User: The target is a replicative helicase loader/inhibitor from Acetobacterium, possibly just one domain of it, and the binder is a nanobody.

Target sequence: MTKVETTKLLGIIGAMYQSYQVTDEKINIWHLLIKDISFPHAQQALVECLKTSKFPPVAAEIIERAGVIRLIESRMEGSLLDCTGNSIAIKEDERSIYKD

Starting nanobody: QVQLQESGGGLVQPGGSLRLSCAASGSISSINPMGWYRQAPGKQREPVAISLLGGSARYAEPVKGRFTISRDNAQNKVYLQMNSLKPEDTAVYYCWLYGSRNREESWGQGTQVTVSS

Co-folded model of the target and the binder:
Amino acid sequence: MTKVETTKLLGIIGAMYQSYQVTDEKINIWHLLIKDISFPHAQQALVECLKTSKFPPVAAEIIERAGVIRLIESRMEGSLLDCTGNSIAIKEDERSIYKD
Amino acid sequence: QVQLQESGGGLVQPGGSLRLSCAASGSISSINPMGWYRQAPGKQREPVAISLLGGSARYAEPVKGRFTISRDNAQNKVYLQMNSLKPEDTAVYYCWLYGSRNREESWGQGTQVTVSS
Repeated sequence: MTKVETTKLLGIIGAMYQSYQVTDEKINIWHLLIKDISFPHAQQALVECLKTSKFPPVAAEIIERAGVIRLIESRMEGSLLDCTGNSIAIKEDERSIYKD
Repeated sequence: QVQLQESGGGLVQPGGSLRLSCAASGSISSINPMGWYRQAPGKQREPVAISLLGGSARYAEPVKGRFTISRDNAQNKVYLQMNSLKPEDTAVYYCWLYGSRNREESWGQGTQVTVSS
């Protein structure tokens, strides 16, 4: 995602939590951590956090949930991705794809 | 450390319906996606429907509009409502759960669904 998209994501958090400050320094740090995540996946991850927690999410929670959303979409499209988004092959007699 | 137990499989006529249930033992709140895979004889295990904790779902193309996944976090259960069943839906259906923190997959023992005249 772009830095503008990172700013939008943090703006949503700031709108939901009255004491949450969105500073330029926070935008820069978050962008460094999430730049390789698509905005649609990060936005869906944020919505899931907001539905399940009282507290503003940290970047690690967005990264984890966005990675899972990407994995599930890849599996439904007939491709399997690892947690970094790279394609992997499934062995027919294997019960877990993470062994490879 | 999650154990999964499926139920609700059986024999049904084409066009009929079944509801599969999966009960999880352990902490379901630390567990992100739950869902269903299926495996027909001589074929690869394939995803059917996956529910995210926030209530959104993803469906494989052959089942869209016919199958509905739902979750009951208070009872640690996930359900698959299967409508308008076809002979092609005949398979062993496996409950699946992904532990996103430890990247571990958990599988049930499977329940047989047979769609036959």

Where on the target does the nanobody sit?

Expert: On a helical surface, where target residues V68, L71, I72 and M76 form a hydrophobic patch bordered by polar groups such as Q44, E48, R65 and R75. Every structure and outcome here is a computational prediction, and none comes from an assay.

Numbering runs sequentially along each chain, without an antibody scheme. The binder covers the patch with P33 in CDR1, framework P47, I50, L52 and R58 in CDR2, and Y98 in CDR3. Its R58 and E105 form salt bridges to target E73 and R75, respectively.

User: What does L53S in CDR2 do?

Expert: It is predicted to be tolerated, with no clear gain, so the starting nanobody remains the working design. Leucine only grazes target T52 and R65. Serine hydrogen-bonds to R65 and the pose shifts, but a new hydrogen bond need not mean a better design.

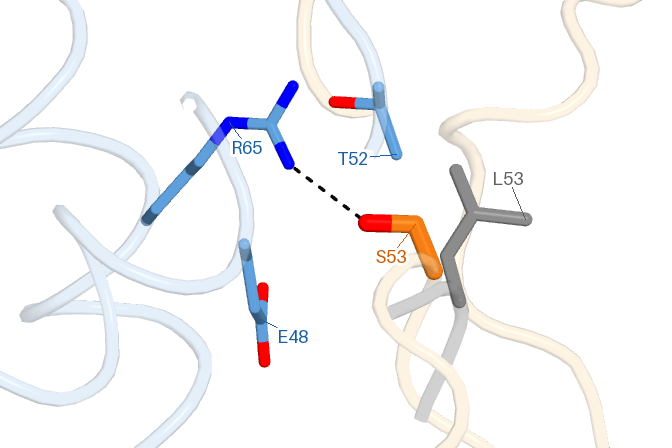
Binder L53S, with the old side chain in gray, the new one in orange, and target E48, T52 and R65 in blue. Dashes in these pictures mark polar contacts in a single prediction; the text counts only contacts that most of the models share.

User: And S100A in CDR3?

Expert: This substitution is computed to be favorable and enters the working design. Both serine and alanine only brush target E64 and V68, so the local contacts explain little. Elsewhere, the backbone of binder G54 gains a hydrogen bond to target E48, which may contribute.

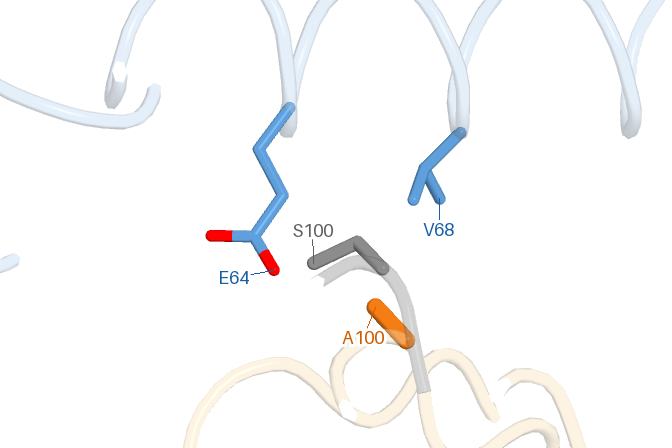
Binder S100A beside target E64 and V68.

User: What about G54N with Y59D, both in CDR2?

Expert: The pair is predicted to be severely damaging and is dropped. Asparagine rests against target E48 in place of glycine's backbone hydrogen bond, the pose moves, and binder L52 loses its packing with E48. Position 59 stays at the margin of target M76 but now carries a negative charge. Either substitution could be responsible.

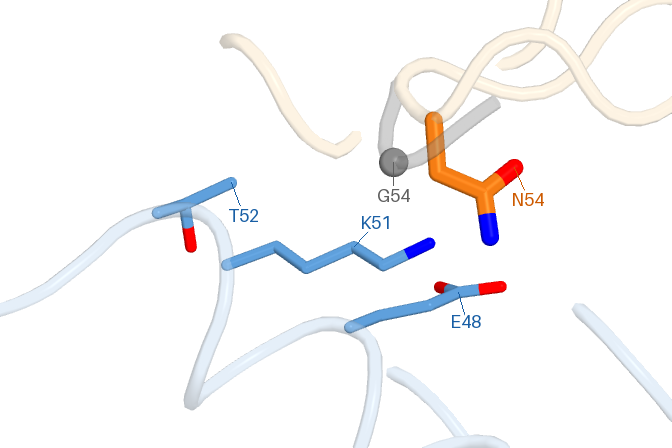
Binder G54N with target E48, K51 and T52.

User: How do I50L and Y98E fare together?

Expert: They are computed to be strongly unfavorable. In the working design, binder I50 lies against target I72 and M76, and binder Y98 against target L71. The variant has no reliable pose to inspect. Glutamate may put charge on a nonpolar surface, or leucine's different branching may fit poorly, but this step cannot separate the two.

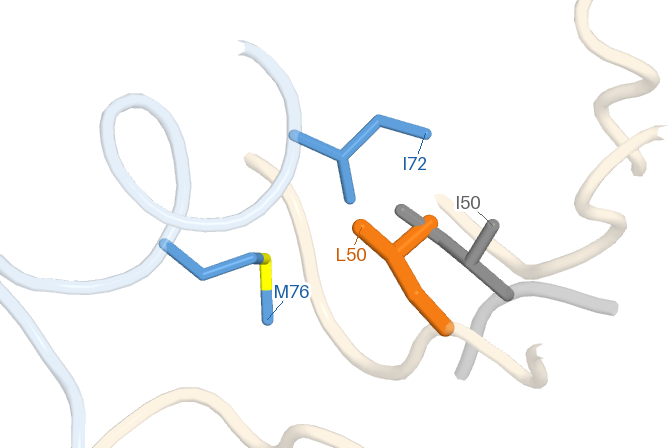
Binder I50L with target I72 and M76.

User: What if L53S is made again, now alongside A100?

Expert: This time it is predicted to be damaging, so leucine stays. In this background L53 packs against target T52. Serine trades that for hydrogen bonds to target E48 and R65, and binder S56 gains one to target Q44, but the G54 backbone bond to E48 disappears. The lost contacts may be worth more than the new ones; a substitution's effect depends on its background.

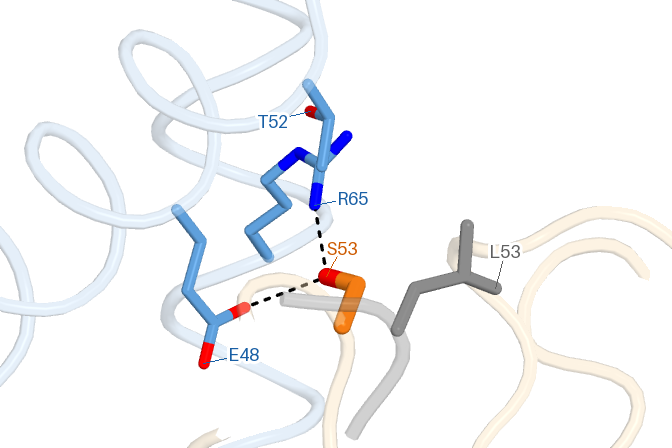
Binder L53S in the A100 background, with target E48, T52 and R65.

User: What happens with R103N in CDR3?

Expert: It is computed to be unfavorable and is set aside. Arginine makes glancing contact with the target's I97 and Y98, whereas the shorter asparagine holds no lasting contact. Such faint interactions give no firm explanation.

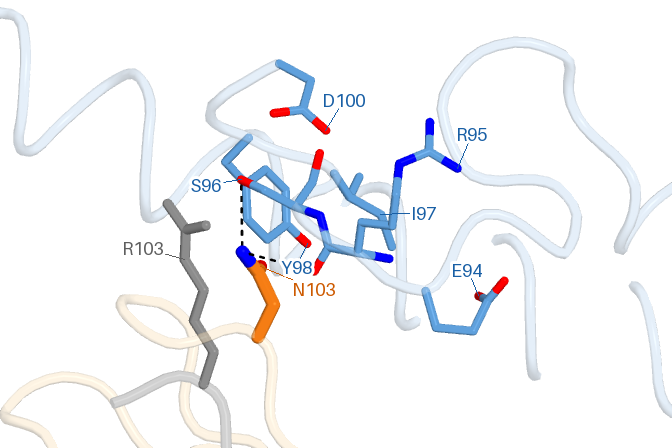
Binder R103N with target E94, R95, S96, I97, Y98 and D100.

User: And Y98I on the binder?

Expert: That is predicted to be damaging, and tyrosine is kept. Isoleucine still meets target L71, but the pose shifts and binder I31 loses its packing against target E64 and R65. The aromatic ring may help set an orientation that also serves CDR1.

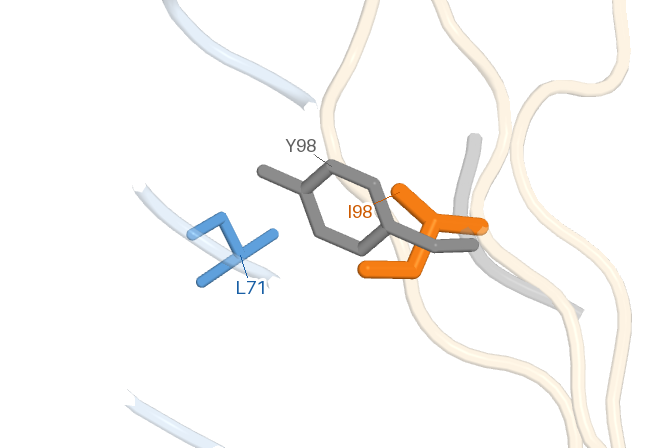
Binder Y98I near target L71, with the old binder laid onto the new pose.

User: What does G54Y do?

Expert: It is computed to be highly unfavorable. Glycine bonds to target E48 through its backbone, while the tyrosine variant cannot be placed with confidence. A bulky ring plausibly crowds this close approach to the helix.

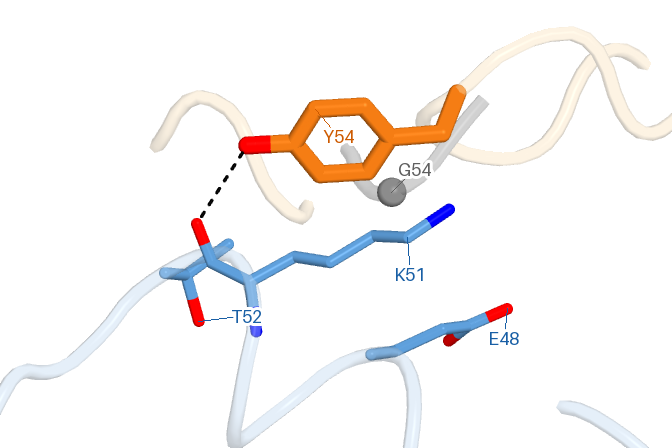
Binder G54Y with target E48, K51 and T52.

User: How about G55R in CDR2 with Y98V?

Expert: This step is predicted to be very damaging and yields no dependable pose. Binder G55 only skims target E48, and arginine adds considerable bulk there. Valine removes the ring that lies on target L71. Either change might upset the fit.

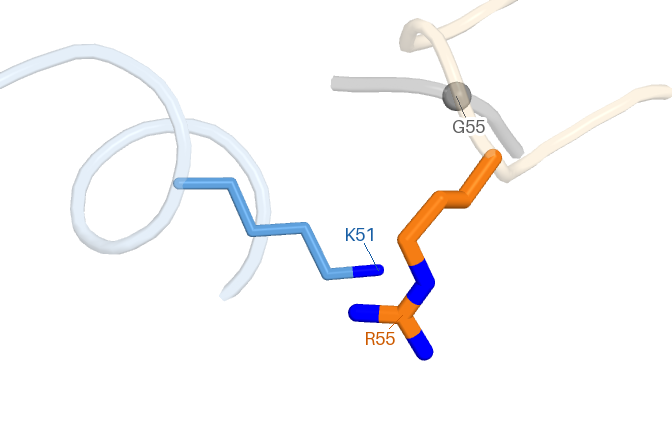
Binder G55R near target K51, with the variant laid onto the earlier design's pose.

User: And L52N with R58W?

Expert: Together they are computed to be strongly unfavorable. Binder L52 sits against target E48, I69 and I72. Binder R58 lies along target I72 and M76, hydrogen-bonds to Q44 and pairs with E73. The variant's pose is uncertain, but making one hydrophobic contact polar while removing arginine's charged tip probably disrupts much of the CDR2 surface.

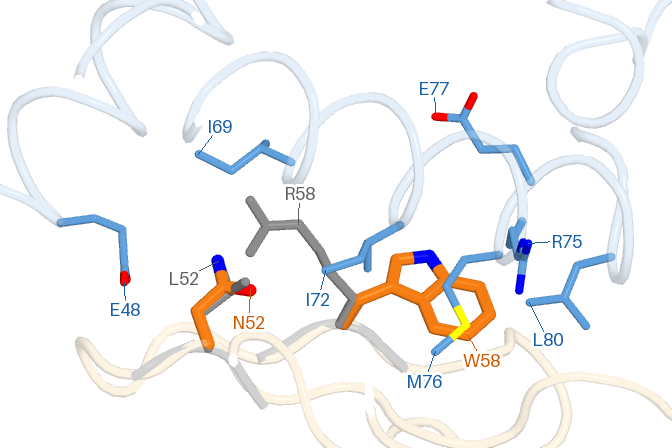
Binder R58W and L52N laid onto the earlier design's pose, with target residues including E48, I69, I72 and M76.

User: What about L52V with E105P?

Expert: The combination is predicted to be severely damaging, with no trustworthy pose. Valine has less reach toward target I69 and I72 than leucine. Proline cannot keep glutamate's salt bridge to target R75, and it also constrains the CDR3 backbone. Their separate shares are unknown.

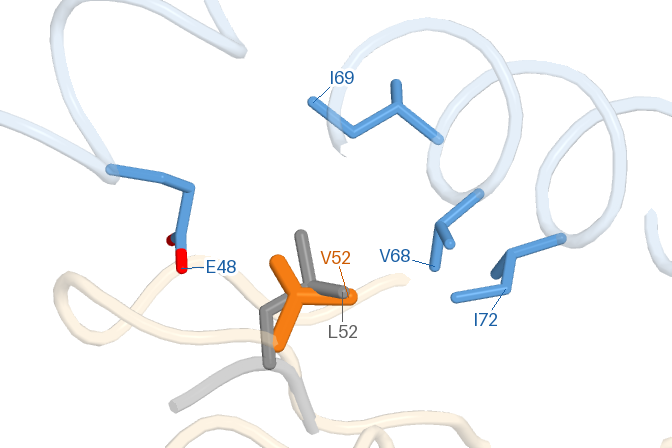
Binder L52V laid onto the earlier design's pose, with target E48, V68, I69 and I72.

User: How does R58H with Y98L turn out?

Expert: It is computed to be unfavorable, so the working design still carries only S100A. Histidine keeps the packing against target I72 and M76 but loses arginine's polar links to Q44 and E73. Leucine contacts target V68 instead of L71. Nonpolar contact alone seems not to replace what the original pair provides.

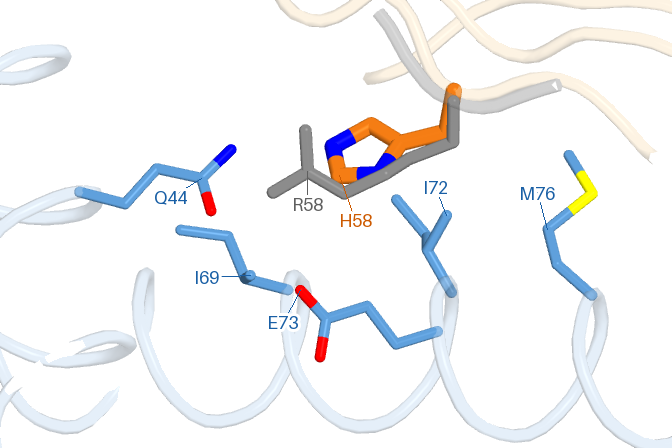
Binder R58H with target Q44, I69, I72, E73 and M76.

User: And G54S?

Expert: It is predicted to be advantageous and joins the working design. Where glycine offers only its backbone, serine hydrogen-bonds to target E48 through its side chain and packs against K51. The pose adjusts and binder R58 loses its salt bridge to target E73, which suggests that bridge is dispensable. A small hydroxyl-bearing side chain appears to suit the carboxylate in a space too tight for tyrosine.

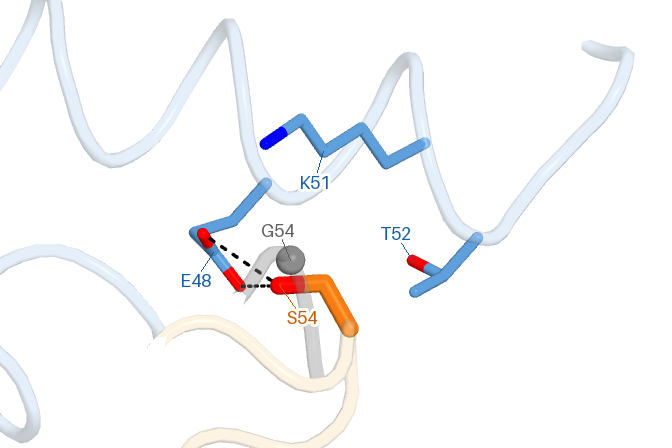
Binder G54S with target E48, K51 and T52.

User: What does S54K do?

Expert: Lysine is computed to be highly unfavorable, so serine stays. The serine contacts with target E48 and K51 vanish, and lysine finds no stable partner. In the shifted pose, binder I31 gains contacts with target T52 and R65, and binder L53 takes over from L52 against E48. Although lysine could in principle pair with E48, its length or repulsion from K51 may prevent that.

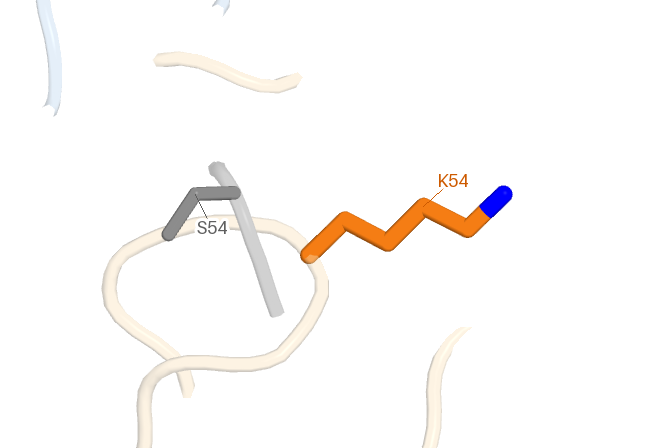
Binder S54K, with the old binder laid onto the new pose and no target residue close enough to draw.

User: And S56K, further along CDR2?

Expert: This is predicted to be strongly damaging and is not kept. Serine lightly touches target E48, while lysine only brushes target D93 and E94. Binder L53 and A100 also lose their packing against target T52 and E64, respectively. Loose proximity to acidic residues apparently does not compensate.

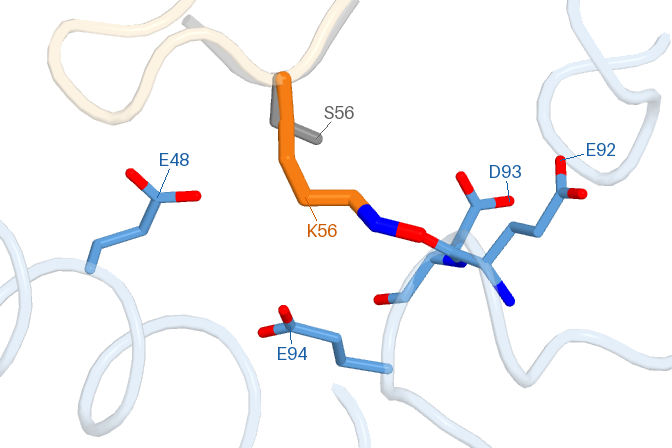
Binder S56K with target E48, E92, D93 and E94, the old binder laid onto the new pose.

User: What happens when P33A is combined with R103N?

Expert: The pair is computed to be favorable, and both pass into the working design. Alanine touches target V68 and I72 more lightly than proline, and position 103 has no persistent contact before or after. As the pose shifts, binder L52 gains packing with target I69 and S54 adds a backbone hydrogen bond to target E48, while binder A100 loses its packing with E64. A smaller residue at 33 may let CDR2 settle closer. However, P33A is not tried alone, and R103N's earlier result comes from another background, so neither can take sole credit.

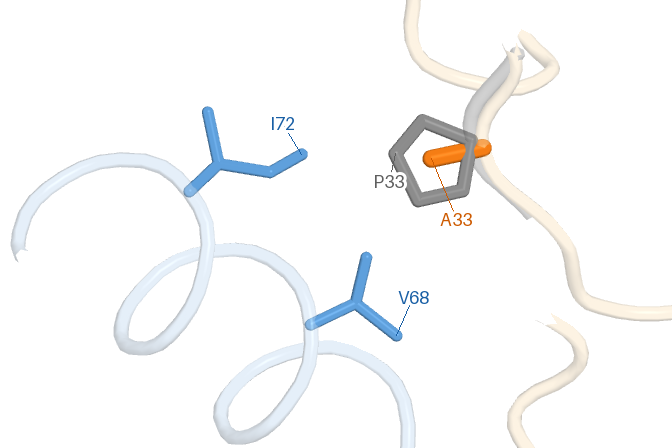
Binder P33A with target V68 and I72.

User: And I50V with E105D?

Expert: That step is predicted to be damaging and is discarded. Valine still meets target I72 and M76, and aspartate still pairs with target R75, so the contacts do not explain the decline. Each side chain is one carbon shorter, which may worsen the geometry.

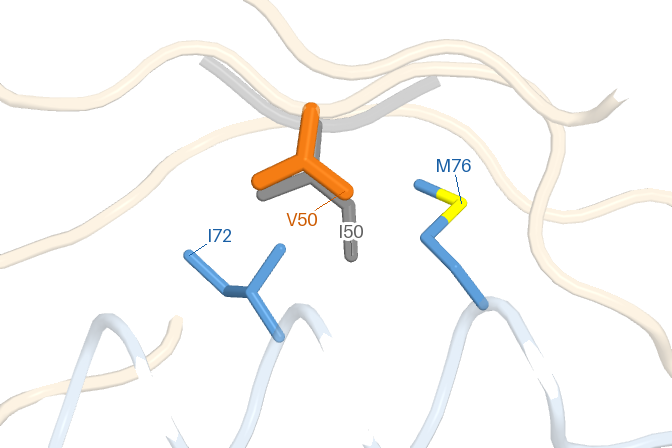
Binder I50V with target I72 and M76.

User: Which design comes out best overall?

Expert: The one carrying P33A, G54S, S100A and R103N. It is computed to be far more favorable than the start, with moderate confidence in its modelled interface.

Final nanobody: QVQLQESGGGLVQPGGSLRLSCAASGSISSINAMGWYRQAPGKQREPVAISLLSGSARYAEPVKGRFTISRDNAQNKVYLQMNSLKPEDTAVYYCWLYGARNNEESWGQGTQVTVSS

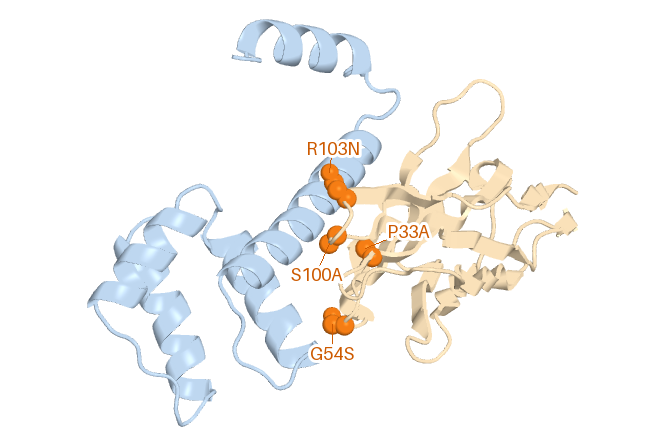
The whole final complex, with the target in pale blue, the binder in pale orange and the side chains that differ from the start as orange spheres.

User: What does this target want from a binder?

Expert: The predictions favor hydrophobic cover for its helices. In CDR2, binder I50 lies on target I72 and M76, L52 on E48, I69 and I72, and L53 on T52. The aromatic binder residues W96 and Y98 cover target L71, with the tyrosine also reaching V68. Binder I31, P47 and E61 extend the packing to target R65, S79 and L80, respectively.

Around that core, they favor polar side chains of suitable length: a small serine at 54 for target E48, arginine at 58 to cross the patch and reach target Q44, and glutamate at 105, together with binder Y37, for target R75. Alanine is preferred to serine at 100, and alanine at 33 is favored in combination with asparagine at 103.

They argue against large side chains at 54, lysine at 56 and replacing the tyrosine at 98. Changes at 50, 52, 58 and 105 also fare poorly, though each is seen only in a paired step. An added hydrogen bond or a nearby opposite charge is not enough by itself, so each substitution needs judging by its effect on the whole predicted interface.